Researcher: The target is a Knr4/Smi1-like domain-containing protein from Bacillota, possibly just one domain of it, with the sequence: MIEKIFKESLRLAGLLRPRYPQSLGSSISNWEDVFHKLGKPIPKLFRTIYSNVSGTERDIKEQELMDFTPGYRLIHISEIVDESDNIKNILIDEKLYDNEVLIPILGNYSSDYICYYKNNDGEELICSLRNDSGELIVKHNSPEKFLETVCEFYVQGVYFLDSDGYLDYDMDKEHIVGSSINHGIAYWNE

The starting design is an 85-residue minibinder: SLTELLKQLRELYESDVDKAVELALEFAERSPPEDAAILYAMVEVIREGKREGMSAEEVDAYLYHLHLKLSRIRYLRARREGRGR

Predicted complex (target, then binder):
């Protein structure tokens, strides 16, 4: 079902930004080889994404095409290894244990990330990693909840285009809608 | 850097709001008009946060929203000027 939710997020984004879904490009045939350089099994979330699209390059020029979520681009497959290496420079604490997986999904222009994090107990979490703290902060209890939140933010009008054409969000609506979907996650009550 | 500024503003919000405001204003005065407008908005977040008794975490969310916009503007300006950021 995660593929259905991902495709729905692209359809909803296209209602607001008609050229955005196609701007993500097609899957490339060797994307798995790129991902294997990370040395961890490929999580289903990334199979879903990179079997369908390539992502957005850091050098994208058009404002409406930059962001998967406000301020954060969906990392292009050609950049995933470099962005994954950069996370190691930001993370304030210890090395990950052998069965932990940390891979960036989205990146911004401050070297902050939204990451997939599989913890030592095997739970698949979606976390914020900000350059100014170096700490992993849980935003969603699953990849499905991450994508469902993105879809609902389009549906409820949390996401909109600002006067310059950038994807932006309504902070009050984000708080309300985000907490209603992501029960028990402190991030949304702050 | 912008990341250091954001970190300093959060720390000062808890310890000395007047210094947080002063720091943001000094940064704005040395900045291009587009950047300064966002930095002035950060000042208003800090002032309103103190008046309303907002926690540092609540204020950080509003400052971070503005930080995202400021970081993007600075990156795109540097790219247009050929600095390759």

How does it sit on the target?

Modeller: Mostly through its fourth helix. Binder Y64 lies among target Y72, N108, D112 and R130, binder H65 and K69 meet target D168, and the far end of the helix reaches the target loop around R58. From the first helix, T3 and R10 approach target D132. All structures and outcomes here are computed predictions, with no experiment behind them.

Researcher: What does T3Y do in the first helix?

Modeller: Binder T3 rests against target N131 and D132. The calculation disfavors the mutant. Tyrosine touches target S110 and N131 but leaves D132, so it seems to bring bulk without a hydrogen bond in return.

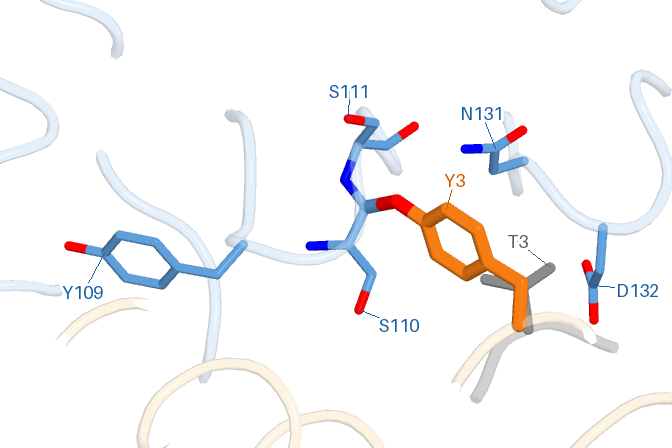
T3Y near target S110, N131 and D132, with the old side chain gray, the new one orange and target residues blue. In every panel, a dashed line is a polar contact in that particular model; the discussion ignores those that don't recur across predictions.

Researcher: And H65D, in the fourth helix?

Modeller: H65 hydrogen-bonds to target D168 and lies against Y169 and M171. This mutation is strongly disfavored. Aspartate only grazes target Y169, and the binder shifts. Losing the ring probably costs packing, and an acid is a poor partner for target D168.

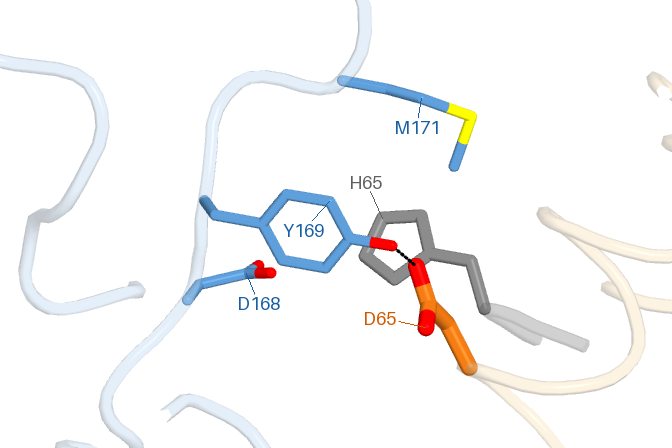
H65D with target D168, Y169 and M171.

Researcher: What about L68R?

Modeller: L68, in the middle of that helix, nestles against target Y72 and N108. Arginine is disfavored. The binder docks differently, with R68 forming a salt bridge to target D168, hydrogen-bonding to the backbone of P70 and L167, and touching Y169. The original site likely suits a compact nonpolar side chain better than a long, charged one.

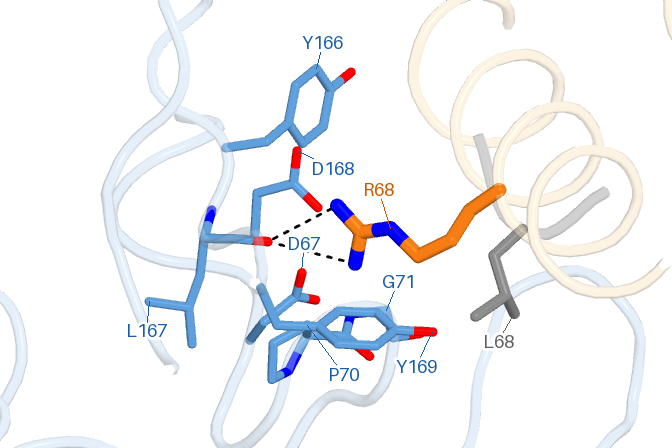
L68R with target P70, L167, D168 and Y169.

Researcher: One turn along, how does R72W fare?

Modeller: Binder R72 lies against target Y109 and Y166. The calculation heavily disfavors tryptophan and finds no reliable placement for the binder. There are no new contacts to interpret, though a broad, rigid ring may not fit where a flexible chain does.

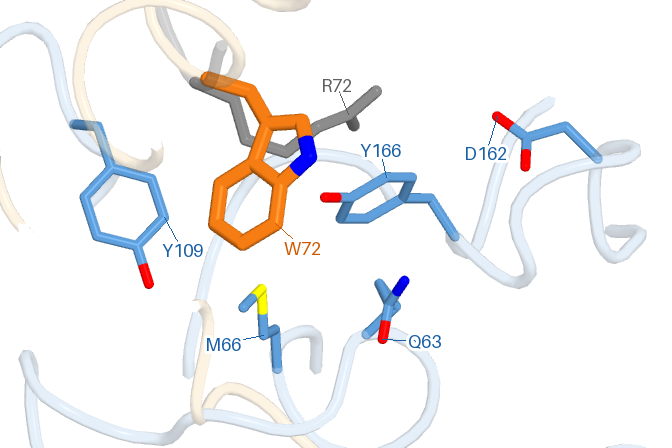
R72W laid onto the earlier design's pose, with target M66, Y109 and Y166.

Researcher: And R72Q at the same position?

Modeller: Again the mutation removes the arginine beside target Y109 and Y166. Glutamine is disfavored. The binder takes another orientation, where Q72 hydrogen-bonds to target R130 and Y187. Both replacements suggest that the original arrangement depends on arginine's reach, its charge, or both.

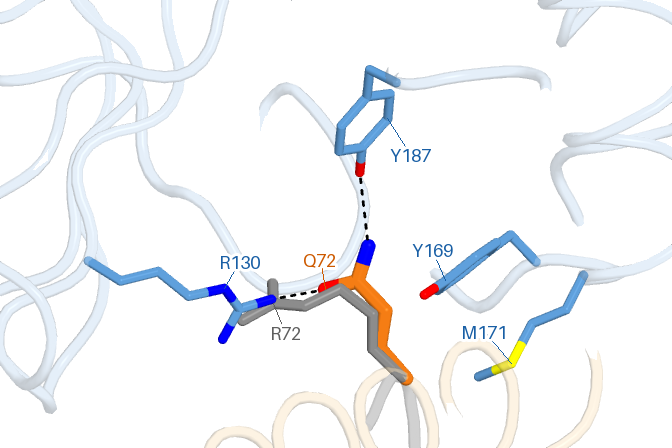
R72Q with target R130 and Y187, the old binder laid onto the new pose.

Researcher: What happens with Y64L?

Modeller: Binder Y64 hydrogen-bonds to target Y72, N108 and D112, while pressing against D112 and R130. Leucine is disfavored by a wide margin, and no dependable docking emerges. It has neither a hydroxyl nor a flat ring, so hydrophobicity alone appears insufficient in this polar site.

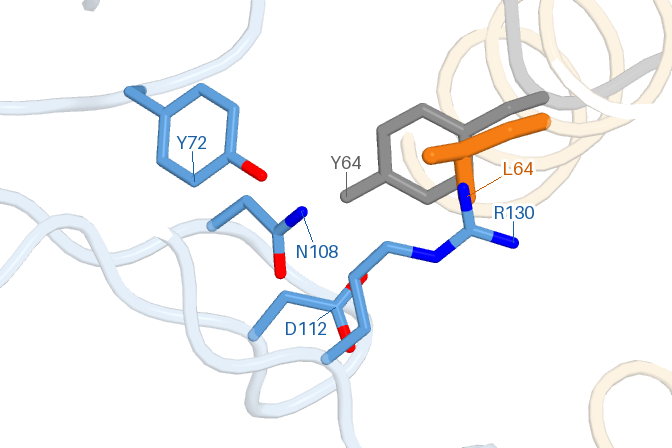
Y64L laid onto the earlier design's pose, with target Y72, N108, D112 and R130.

Researcher: How about H67N?

Modeller: H67, also on the fourth helix, touches target S110 and hydrogen-bonds to it. The calculation is essentially indifferent, so the starting design remains the current lead. Asparagine keeps the hydrogen bond, which suggests the ring adds little here.

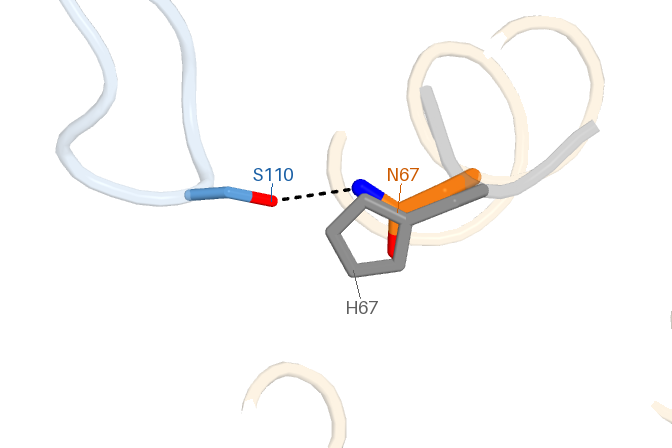
H67N beside target S110.

Researcher: Back on the first helix, what does R10Y do?

Modeller: R10 forms a salt bridge with target D132 but sits near the positive R130. The mutant is neither favored nor disfavored, and R10 stays. Tyrosine makes no consistent contact with the target. Losing an attraction and a repulsion together may roughly cancel.

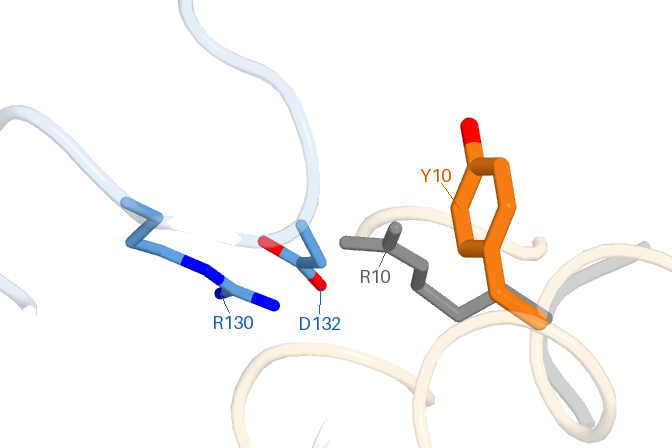
R10Y with target R130 and D132.

Researcher: What about Y64E?

Modeller: This replaces the tyrosine bonded to target Y72, N108 and D112. The calculation strongly disfavors it. Glutamate gains a salt bridge to target R130 but places negative charge beside D112. The new ion pair apparently cannot offset that repulsion and the lost hydrogen bonds.

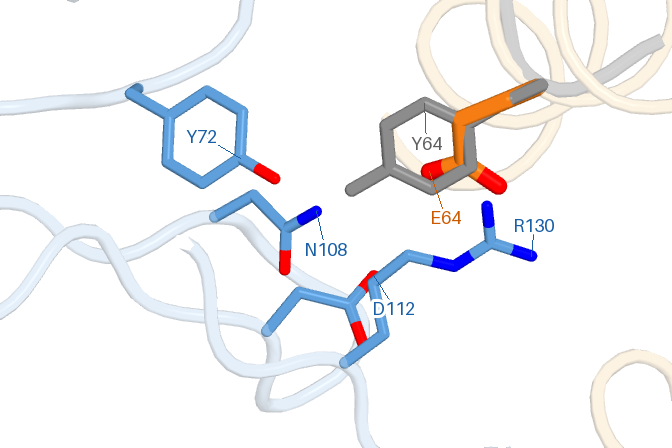
Y64E among target Y72, N108, D112 and R130.

Researcher: And T3N?

Modeller: The threonine touches target N131 and D132 without hydrogen-bonding to either. Asparagine is favored, and this mutant becomes the current lead. N3 hydrogen-bonds to target N131 and the backbone of S110. A small amide probably matches these polar loops better than threonine or tyrosine does.

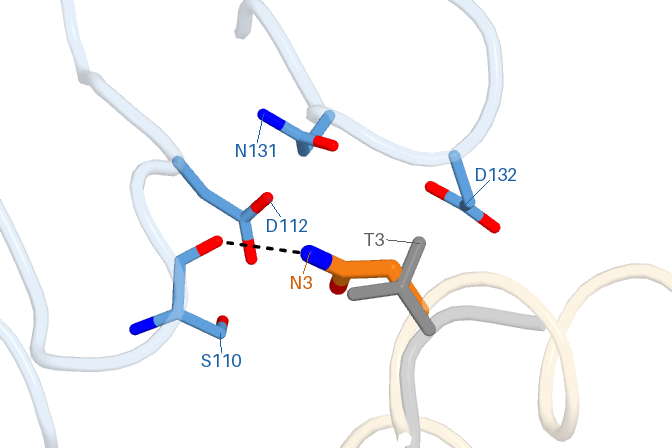
T3N with target S110, N131 and D132.

Researcher: With N3 in place, what does A61F do?

Modeller: Binder A61, early in the fourth helix, only brushes target M171. Phenylalanine is sharply disfavored. The binder moves to a different pose, with F61 against target K61, Q63 and M66. The alanine's light contact need not mean there is room for a large ring.

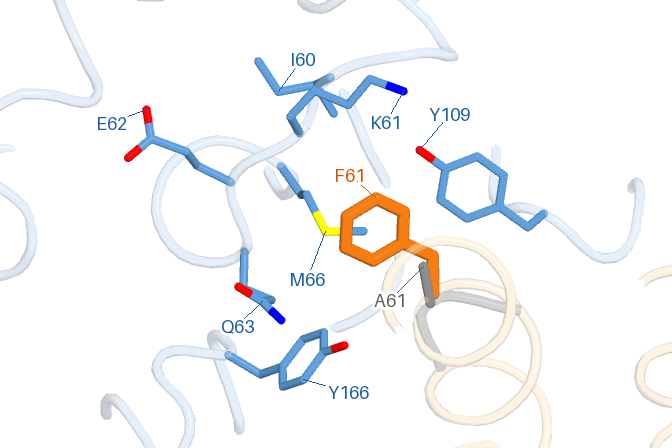
A61F with target K61, Q63 and M66, the old binder laid onto the new pose.

Researcher: How does S71A fare?

Modeller: In the current lead, binder S71 rests on target S110, without the hydrogen bond it has in the starting design. The calculation favors alanine, which is carried forward alongside N3. A71 still touches target S110, while binder N3 loses its hydrogen bond to target N131. The contacts do not explain the gain, though shedding an unpaired hydroxyl could help.

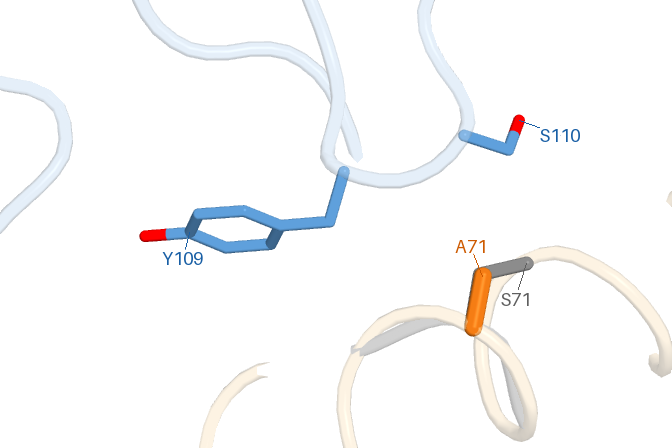
S71A beside target Y109 and S110.

Researcher: What if that position then becomes valine, A71V?

Modeller: The alanine's methyl group sits against target S110. Valine is disfavored, so A71 stays. V71 reaches both target Y109 and S110, but binder L68 loses target N108 and binder R72 loses target Y109. Binder R79 also comes near the like-charged target K61. The branched side chain may nudge its neighbors out of place.

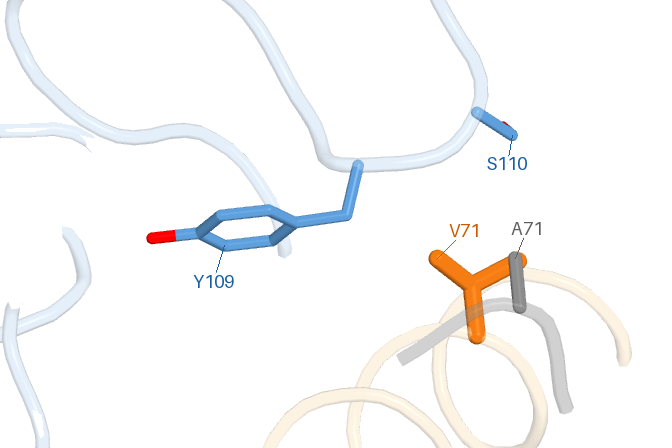
A71V beside target Y109 and S110.

Researcher: What does Y64E do now that N3 and A71 are present?

Modeller: Y64 still hydrogen-bonds to target Y72, N108 and D112. Glutamate is again heavily disfavored, and this time the binder has no trustworthy placement. The mutations carried forward do not seem to lessen its dependence on the tyrosine.

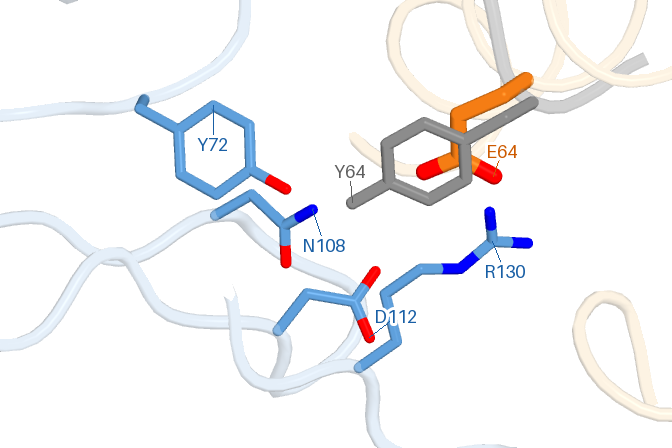
Y64E in the binder carrying N3 and A71, with target Y72, N108, D112 and R130.

Researcher: And H65N?

Modeller: The histidine bonds to target D168 and leans on Y169 and M171. The calculation strongly disfavors asparagine. N65 keeps the hydrogen bond but loses that packing, and binder N3 loses contacts too. A new salt bridge from binder K69 to target D162 does not compensate. Taken with H65D, this points to the ring's packing as an important contribution.

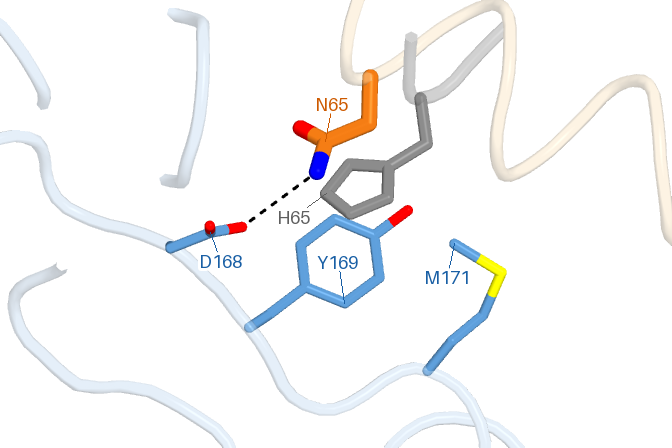
H65N with target D168, Y169 and M171.

Researcher: What about Y75H?

Modeller: Binder Y75, toward the end of the fourth helix, lies against target R58 and Y109. Histidine is favored and joins the current lead. It keeps those contacts and adds a hydrogen bond to the backbone of target R58. Binder R72 gains a salt bridge to target D67, contact with G71 and a hydrogen bond to the L167 backbone, while binder R79 loses its bonds to the backbone of target D59 and I60. The smaller ring may let the helix settle more snugly.

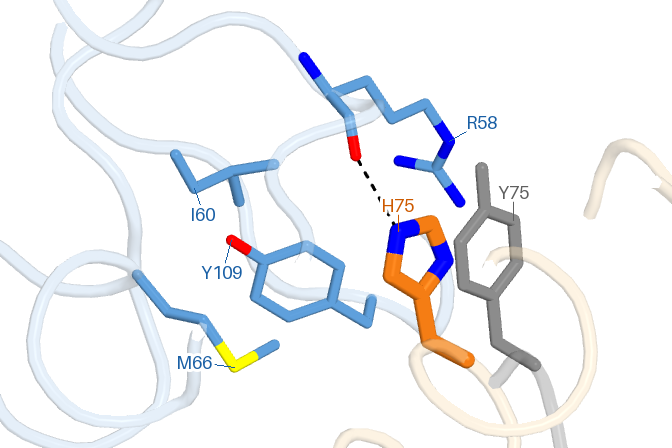
Y75H with target R58, I60, M66 and Y109.

Researcher: Which design comes out best overall?

Modeller: The one carrying T3N, S71A and Y75H, which the calculation favors over the start by a large margin, with a confidently predicted interface. Its sequence is: SLNELLKQLRELYESDVDKAVELALEFAERSPPEDAAILYAMVEVIREGKREGMSAEEVDAYLYHLHLKLARIRHLRARREGRGR

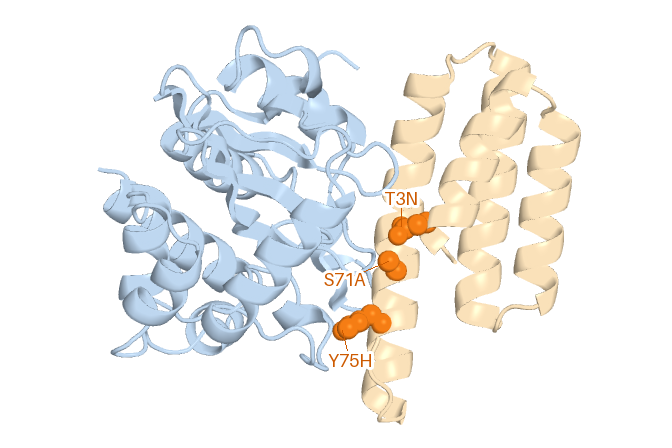
The whole final complex, with the target pale blue, the binder pale orange and side chains that differ from the start as orange spheres.

Researcher: So what does this target want from a binder?

Modeller: The predictions favor an interface carried by binder positions 64, 65, 68 and 72. They prefer tyrosine at 64, hydrogen-bonding to target Y72, N108 and D112, and histidine at 65, pairing with target D168 while covering Y169 and M171. Leucine suits 68, against target Y72 and N108, and arginine suits 72, lying along target Y109 and Y166 and reaching D67.

Around that core, they favor modest side chains on the binder: asparagine at 3 and histidine at 75, each able to hydrogen-bond to the target's backbone, and alanine at 71. Binder positions 10 and 67 look more tolerant, though that rests on one replacement each.

The predictions argue against bulk at binder positions 3, 61 and 71, acids at 64 and 65, and arginine at 68. They also disfavor giving up the rings at 64 and 65, or trading binder R72 for tryptophan or glutamine. A new salt bridge or added packing appears to be a poor bargain when it disturbs the core contacts.